The target is bacterial alanine racemase, the enzyme that supplies D-alanine for the cell wall.

Target sequence: MNNTKISTSLSWIEVSRENILNNIRVIRKKIGPDIKIAAVVKANAYGHGYHEIAQILEDEQIEFLAVHSLEEAFILNEGGYSPELLIVGYVPYDQLNEAVESGFHLTVYNTDTIRQLEKLKTSKKAKIHLKLETGTNRQGIDEKELPSFIGLLKNTKKIDLIGASTHFANIEDTTDHSYAQSQLDRYKEILAEIENAGLEIPIKHTASSAASLLFSKTHYNMIRFGISLYGLWPSKETYLSYRLAGGENNLLTPALTWKTKVAQIKNVPKGSFIGYGCTYRTTADSKIAVLPLGYYDGYDRKLSNLGYVLIKGERAQVRGRICMDNIMVDVTNIPNVKIEDEVVLLGRQDGDVITAEQMASWAQTINYEIVARINPLLPRKII

The site is a short helix and nearby loops, approached by a 63-residue minibinder.

Starting binder: SKSSAEELFQIGKQALRNYRENGIDPVEDLIDALWGDDDTLTYDEKKEKAKDVLLEVLDEEQR

The two are predicted to dock like this:
């Protein structure tokens, strides 16, 4: 396939099969054998690789691979994996026929989408999940529109209602779950209204990673397991809530390691400037390693003068502005650093680790953004 | 002084006990005890610091 590209790449991602399997089996143990899992693999599987993650999960009793768009669904469909494909985002009207012909599940929250589905020439029935607005105010069917959806769905021969979903706005608060409870109550009311009208909903699903880990009453028929599939916590609040409930600090195992190699080593005299804009000046005679990656690869420019990498198990501080395709790091006090020595940008090396949460702190963002924005052109290798 | 780091840890332990015994929100308890009058920190910054202290205490208990 593309193993030769991996062997020649200047920077690459390693994805631990064992750690992904741990994370999915941990959640399976928590939810039991009967609740379905939709593995959320949007955004190149949160930066881990579409096909790499789908391959690892093939035998793990996954009902759906959940994606954002029709484009992502086709990328995954090319792999011929057993799970069905669920598009949780928007599908433009002129693409609905192709989505239905392919057998993909669609998330629906506009009555016009139902009307467009009725007009399709395909002999296949559309498989839909209704997204219900319960208080997050993002995607979802508003209460006033619900009777129109019910009316259209009762009269159709072209659409199978498969599921109904919602999304929680504030599930991870340590002590106050009242907003999440109000969303759950609203969801139950809407489900009852749909079912009282004579429509069946085989797959009810509300829980993403946080709710799945914290609250069994949110599991219903299926969970949507995204960020925590990759061994990352949705938030510090979620993690603290889990720990306060008696959980141990080793439940999830991060699966992503981001690596590069040293491309040059330079001796730089005291008082010298490093990088563009002269934002760092050396305070002693220094040894600088040049790394052949930069912000084009997804290494956030905000890490300039803040981040560090791991070389020979030691921390090497980023010095100066991160360039489009080069980073300079300080290896003055790391003995025996050589050209082509392995560098860890994110992940473990020997007895030390750089977490996505640490990188997020430096970049003033969240772990989701750190991993999701790793350039999809970089090779991913299952380890 | 060396006691400030140790003092944070002991106050964190007390906040955890208060939560377990009386259901007092440990994040708010720590904010009040350590940073209640600190005008140099935003509420969000205080919350982040409190969560870090609590996680450190919980990690130590696990060891």
């Amino acid at each position: 396939m593309n193993n030769t590209k991996i062997s020649t790449s200047l920077s690459w991602i390693e994805v631990s099969r064992e750690n992904i399997l741990n994370n999915i089996r941990v959640i399976r143990k928590k939810i039991g054998p009967d609740i379905k899992i939709a593995a959320v693999v949007k955004a190149n599987a949160y930066g881990h690789g579409y096909h790499e993650i789908a391959q690892i999960l093939e035998d793990e009793q996954i009902e759906f691979l959940a994606v954002h768009s029709l484009e992502e669904a086709f990328i995954l469909n090319e792999g011929g994996y057993s799970p069905e494909l669920l598009i949780v985002g928007y599908v433009p009207y002129d693409q609905l026929n192709e989505a239905v012909e392919s057998g993909f599940h669609l998330t629906v929250y506009n009555t016009d989408t139902i009307r467009q589905l009725e007009k399709l020439k395909t002999s296949k029935k559309a498989k839909i999940h209704l997204k219900l607005e319960t208080g997050t105010n993002r995607q979802g069917i508003d209460e006033k529109e619900l009777p129109s959806f019910i009316g259209l769905l009762k009269n159709t021969k072209k659409i199978d209602l498969i599921g109904a979903s919602t999304h929680f706005a504030n599930i991870e608060d340590t002590t106050d779950h009242s907003y999440a409870q109000s969303q759950l109550d609203r969801y139950k009311e809407i489900l009852a209204e749909i079912e009282n009208a004579g429509l069946e909903i085989p797959i009810k699903h509300t829980a993403s990673s946080a709710a799945s880990l914290l609250f069994s009453k949110t599991h219903y028929n299926m969970i949507r397991f995204g960020i925590s599939l990759y061994g990352l916590w949705p938030s510090k609040e979620t993690y603290l809530s889990y720990r306060l409930a008696g959980g141990e600090n080793n439940l999830l195992t991060p699966a992503l390691t981001w690596k590069t190699k040293v491309a040059q080593i330079k001796n730089v005299p005291k008082g010298s400037f490093i990088g563009y804009g002269c934002t760092y000046r050396t305070t002693a005679d220094s040894k600088i390693a040049v790394l052949p990656l930069g912000y084009y690869d997804g290494y956030d420019r905000k890490l300039s003068n803040l981040g560090y990498v791991l070389i020979k198990g030691e921390r090497a501080q980023v010095r100066g502005r991160i360039c489009m395709d080069n980073i300079m790091v300080d290896v003055t006090n790391i003995p025996n650093v050589k050209i082509e020595d392995e560098v860890v940008l994110l992940g473990r090396q020997d007895g030390d680790v750089i977490t996505a949460e640490q990188m997020a702190s430096w970049a003033q963002t969240i772990n989701y953004e750190i991993v999701a924005r790793i350039n999809p052109l970089l090779p991913r290798k299952i380890i | 002084s060396k006691s400030s780091a140790e003092e944070l840890f002991q106050i964190g332990k007390q906040a955890l006990r208060n939560y377990r015994e009386n259901g007092i929100d440990p994040v708010e308890d720590l904010i009040d005890a350590l940073w209640g009058d600190d005008d140099t920190l935003t509420y969000d910054e205080k919350k982040e610091k409190a969560k870090d202290v609590l996680l450190e205490v919980l990690d130590e208990e696990q060891r």

The target helix presents charged Lys236, Glu237 and Arg243 around largely nonpolar Tyr239, Leu240 and Leu244, while the loops contribute Thr174, Thr175, Glu248 and Asn249. All structures and outcomes here come from computational prediction, with nothing measured in a laboratory. Each candidate is built on, and compared with, the template, meaning the best design so far.

## Candidate 1

S3Y/I11F is a better predicted binder and becomes the template. Both mutations add aromatic rings, at binder position 3 in a loop and position 11 in the first helix. Neither position consistently touches the target before or after, so the contacts do not explain the gain.

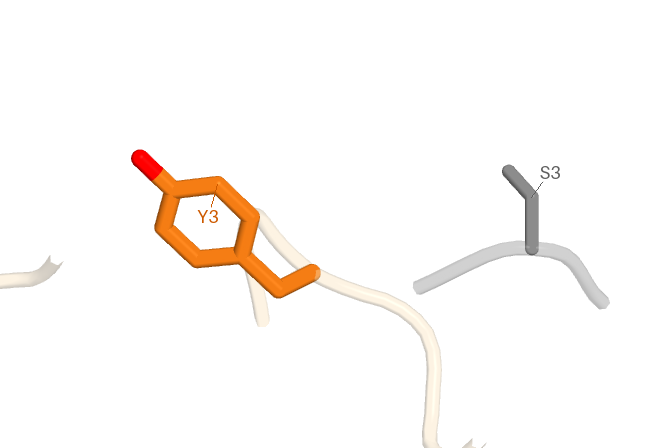
S3Y, with the old binder overlaid on the new pose, old side chain gray and new orange; target residues, blue elsewhere, are too distant to draw. Throughout, dashed lines are the polar contacts of just the one model drawn; a bond that most other predictions lack is treated as absent in the text.

## Candidate 2

L16W/K51V ranks far lower. In the binder's first helix, Trp16 rests against target Leu244, which leucine only grazed. In the third helix, Val51 still meets target Lys236 and Leu240 but cannot keep lysine's salt bridge to Glu237. Binder Asp59 also loses its hydrogen bond to target Asn249. A short, branched residue may suit position 51 poorly, though the bulky tryptophan could share the blame.

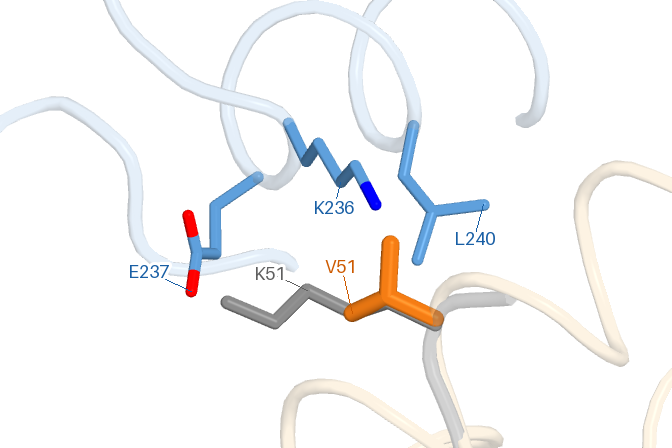
K51V beside target Lys236, Glu237 and Leu240.

## Candidate 3

Y19D/D25H is strongly disfavored by the calculation. Tyr19, in the binder's first helix, lies against target Thr175 and Leu244, whereas the smaller aspartate holds neither. In the following loop, His25 removes a like-charge pairing with target Asp173 and moves a hydrogen bond from Thr175 to Thr174. The lost aromatic packing may outweigh any electrostatic relief.

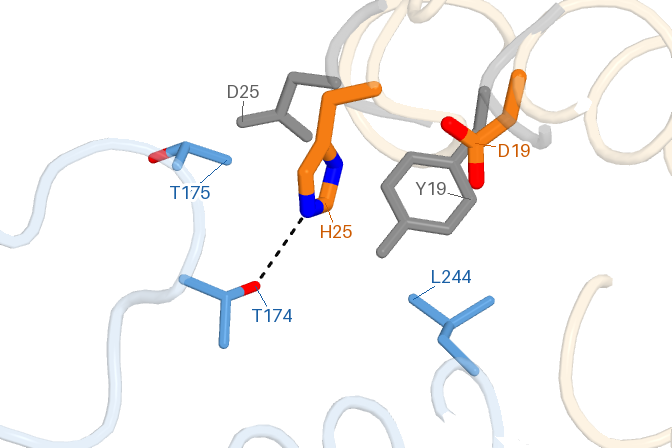
Y19D/D25H with target Thr174, Thr175 and Leu244.

## Candidate 4

K51N/D59H is a much poorer predicted binder. In the template, Lys51 pairs with target Glu237, and Asp59 with target Arg243 and Asn249. The candidate cannot be placed reliably, so its contacts are unknown, but removing complementary charges from the third helix is a plausible cause.

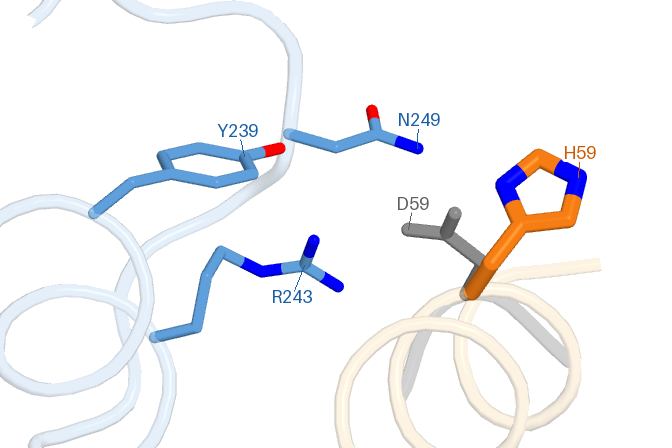
D59H overlaid on the template's pose, near target Tyr239, Arg243 and Asn249.

## Candidate 5

E48D/R63K is computed to be favorable, and both mutations are carried forward. Asp48, in the binder's third helix, keeps the salt bridge to target Lys236 with a shorter side chain, while terminal position 63 makes no lasting contact either way. A less flexible acid might form that bridge more cheaply, but neither mutation is tested alone.

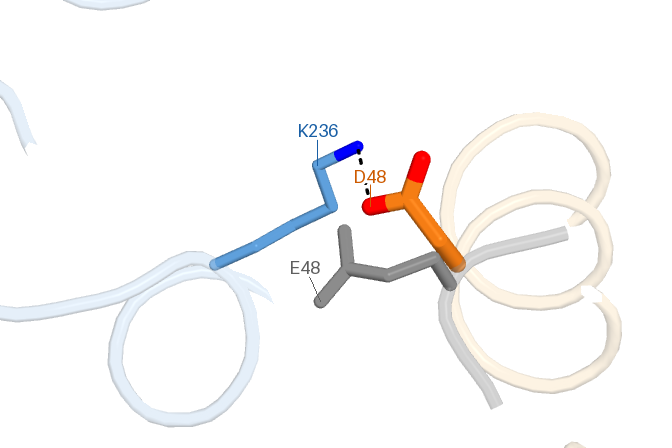
E48D next to target Lys236.

## Candidate 6

K51H/D59N is predicted to bind far more weakly. Binder His51 keeps lysine's packing partners and Asn59 hydrogen-bonds to target Arg243, but the salt bridges to Glu237 and Arg243 disappear. So do position 59's bond to target Asn249 and binder Leu55's contact with target Lys236. These largely neutral replacements seem to preserve proximity without the same fit.

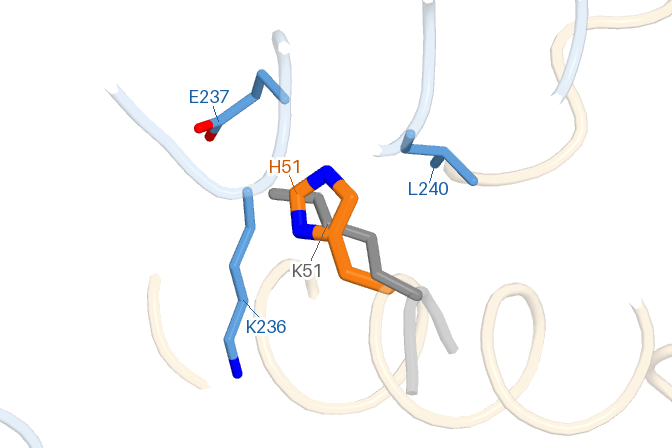
K51H among target Lys236, Glu237 and Leu240.

## Candidate 7

V27L/D48N ranks lower. Leu27, in the binder's second helix, settles against target Leu240, which valine scarcely reached. Binder Asn48 reduces the salt bridge with target Lys236 to a hydrogen bond. The lost charge may cost more than the added packing returns.

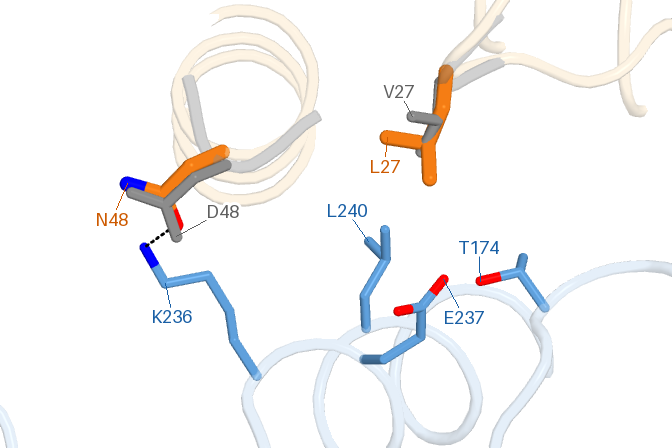
V27L/D48N with target Thr174, Lys236, Glu237 and Leu240.

## Candidate 8

Q62A is computed to be highly unfavorable. Near the end of the binder's third helix, Gln62 lies along target Glu248 and Asn249 and hydrogen-bonds to Arg243 and Asn249, including the latter's backbone. Alanine merely brushes Arg243, and binder Asp59 also lets go of Asn249. This single mutation points to the value of an amide that both donates and accepts hydrogen bonds.

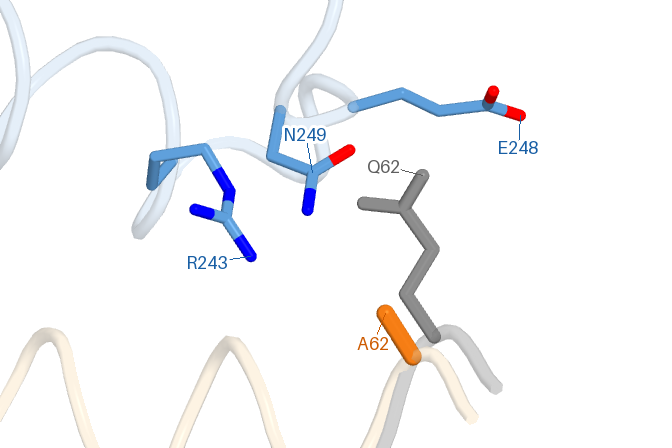
Q62A facing target Arg243, Glu248 and Asn249.

## Candidate 9

The calculation strongly disfavors K47R/L58R. In the template's third helix, Lys47 has no stable partner, while Leu58 sits against target Arg243 and hydrogen-bonds to it through the backbone. No dependable complex emerges for the candidate. Repulsion between the new Arg58 and target Arg243 is one possible reason.

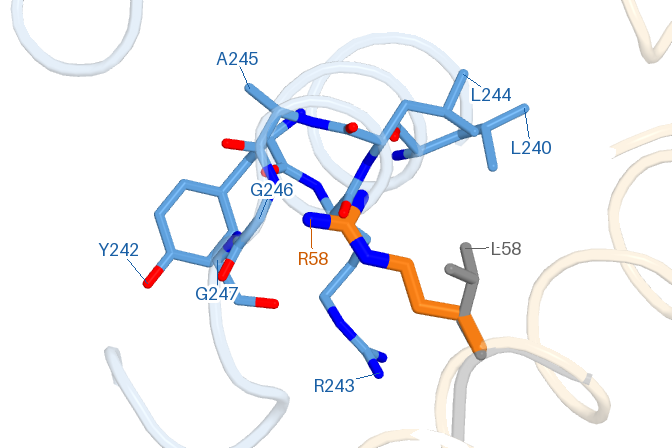
L58R overlaid on the template's pose, with target Leu240 and Tyr242 through Gly247.

## Candidate 10

D48E/Q62R is a far poorer predicted binder. Binder Glu48 keeps the bridge to target Lys236 but approaches the like-charged Glu237. Binder Arg62 gains a salt bridge to target Glu248 and still bonds to Asn249, yet loses glutamine's hydrogen bonds to Arg243 and the Asn249 backbone. The new charge pair apparently cannot offset these changes.

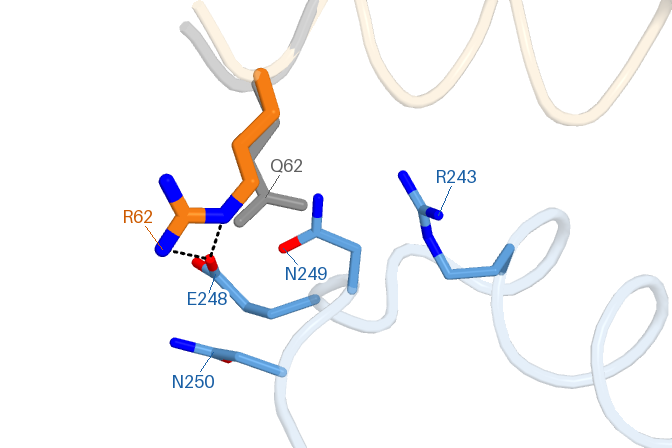
Q62R with target Arg243, Glu248, Asn249 and Asn250.

## Candidate 11

K51M is predicted to bind more tightly and becomes the template. Binder Met51 keeps lysine's packing against target Lys236, Glu237 and Leu240. It gives up the salt bridge to Glu237, but binder Lys47, a helical turn away, takes over that pairing. Position 51 therefore seems to need a long, flexible side chain more than a charge.

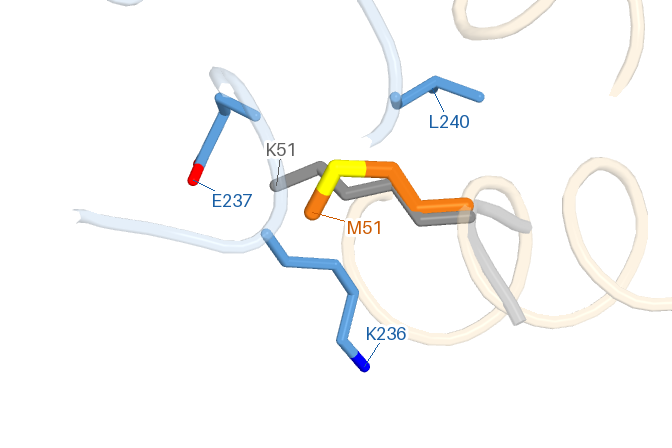
K51M beside target Lys236, Glu237 and Leu240.

## Candidate 12

D25H/M51H ranks far lower. Binder His25 still touches target Thr175 but lacks aspartate's hydrogen bond. His51 keeps methionine's neighbors, yet binder Lys47 and Leu55 stop packing against target Glu237 and Lys236, respectively. Leu55 loses the same contact in candidate 6, suggesting that a ring at position 51 disturbs its surroundings.

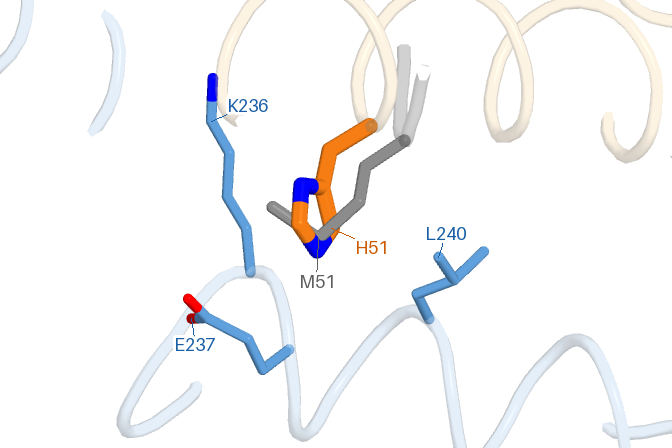
M51H among target Lys236, Glu237 and Leu240.

## Candidate 13

The calculation finds D52E/L58H, both in the third helix, very unfavorable. Binder Glu52 loses aspartate's salt bridge to target Lys236, while His58 bonds to the target's Arg243 backbone and extends its packing to Leu244. Binder Leu16 replaces Pro26 against Leu244, and binder Leu55 and Asp59 release target Lys236 and Asn249. Such scattered changes suggest a shifted fit, which either mutation could cause.

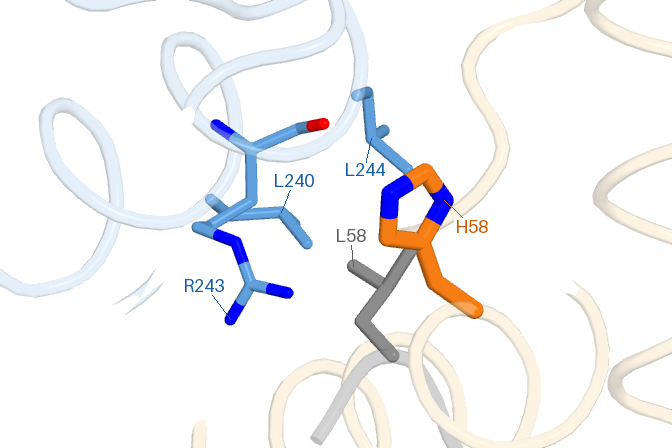
L58H near target Leu240, Arg243 and Leu244.

## Candidate 14

L55M/Q62R is predicted to bind much more weakly. Leu55, midway along the binder's third helix, nestles among target Lys236, Tyr239, Leu240 and Arg243; methionine retains only Lys236 and Tyr239. Binder Arg62 loses glutamine's hydrogen bonds and brings positive charge near target Arg243, while binder Asp59 switches from target Asn249 to Tyr239. Both mutations plausibly contribute.

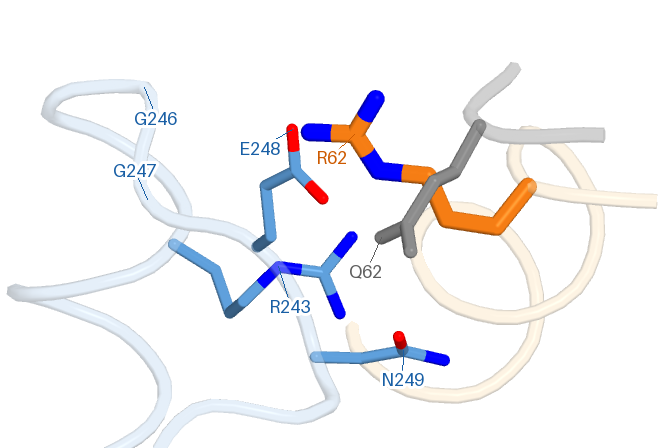
Q62R with target Arg243 and Gly246 through Asn249.

## Candidate 15

L55W is heavily disfavored by the calculation. The tryptophan keeps target Lys236 and Tyr239 and reaches Glu357, but leaves Leu240 and Arg243. Binder Asp25 and Pro26 lose their packing against target Thr175 and Leu244, and binder Asp59 again trades Asn249 for Tyr239. The large ring probably pushes the binder out of position.

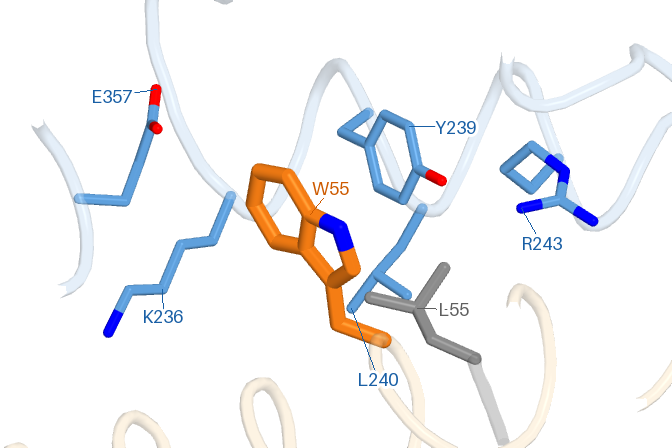
L55W with target Lys236, Tyr239, Leu240, Arg243 and Glu357.

## Candidate 16

L55R/L58Y ranks far below the template. Both binder leucines normally rest against target Arg243, but the candidate's placement is too uncertain to assign contacts. A positive charge between target Lys236 and Arg243, plus a bulkier residue at binder position 58, would be expected to fit poorly.

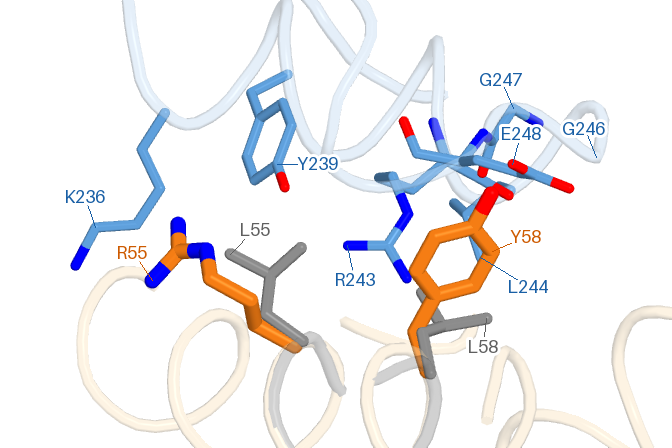
L55R/L58Y overlaid on the template's pose, near target residues including Lys236, Tyr239, Arg243 and Leu244.

## What the predictions favor

The best design is candidate 11, which carries S3Y/I11F/E48D/K51M/R63K. It is a far better predicted binder than the start, with a confidently modelled interface.

Final binder: SKYSAEELFQFGKQALRNYRENGIDPVEDLIDALWGDDDTLTYDEKKDKAMDVLLEVLDEEQK

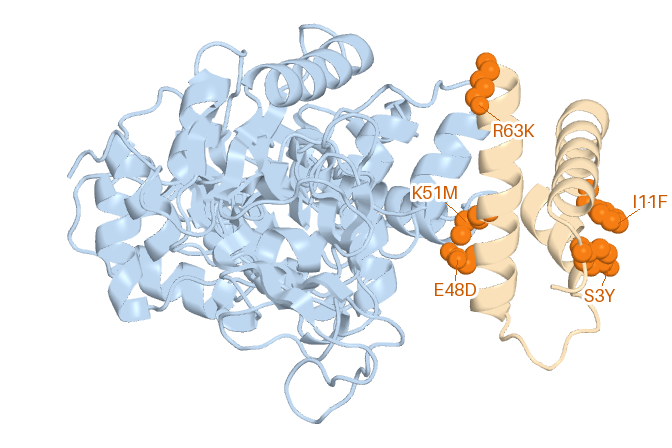
The final complex, with the target pale blue, the binder pale orange and side chains that differ from the start as orange spheres.

The predictions favor a binder helix with a nonpolar center and polar edges. At the center, flexible Met51 and Leu54, Leu55 and Leu58 cover the target surface around Leu240 and Arg243. At the edges, binder Lys47 pairs with target Glu237, short acids at 48 and 52 with Lys236, and Asp59 with Arg243, while the amide of binder Gln62 links target Arg243 and Asn249. Beyond that helix, binder Tyr19 and Pro26 cover target Leu244, and Asp25 hydrogen-bonds to target Thr175.

The clearest things to avoid are a large ring at binder position 55 and truncation at 62. Paired mutations also argue, less directly, against short or ring-shaped residues at 51, arginine at 55, 58 or 62, rings at 58, and removing the acids at 25, 48 or 59.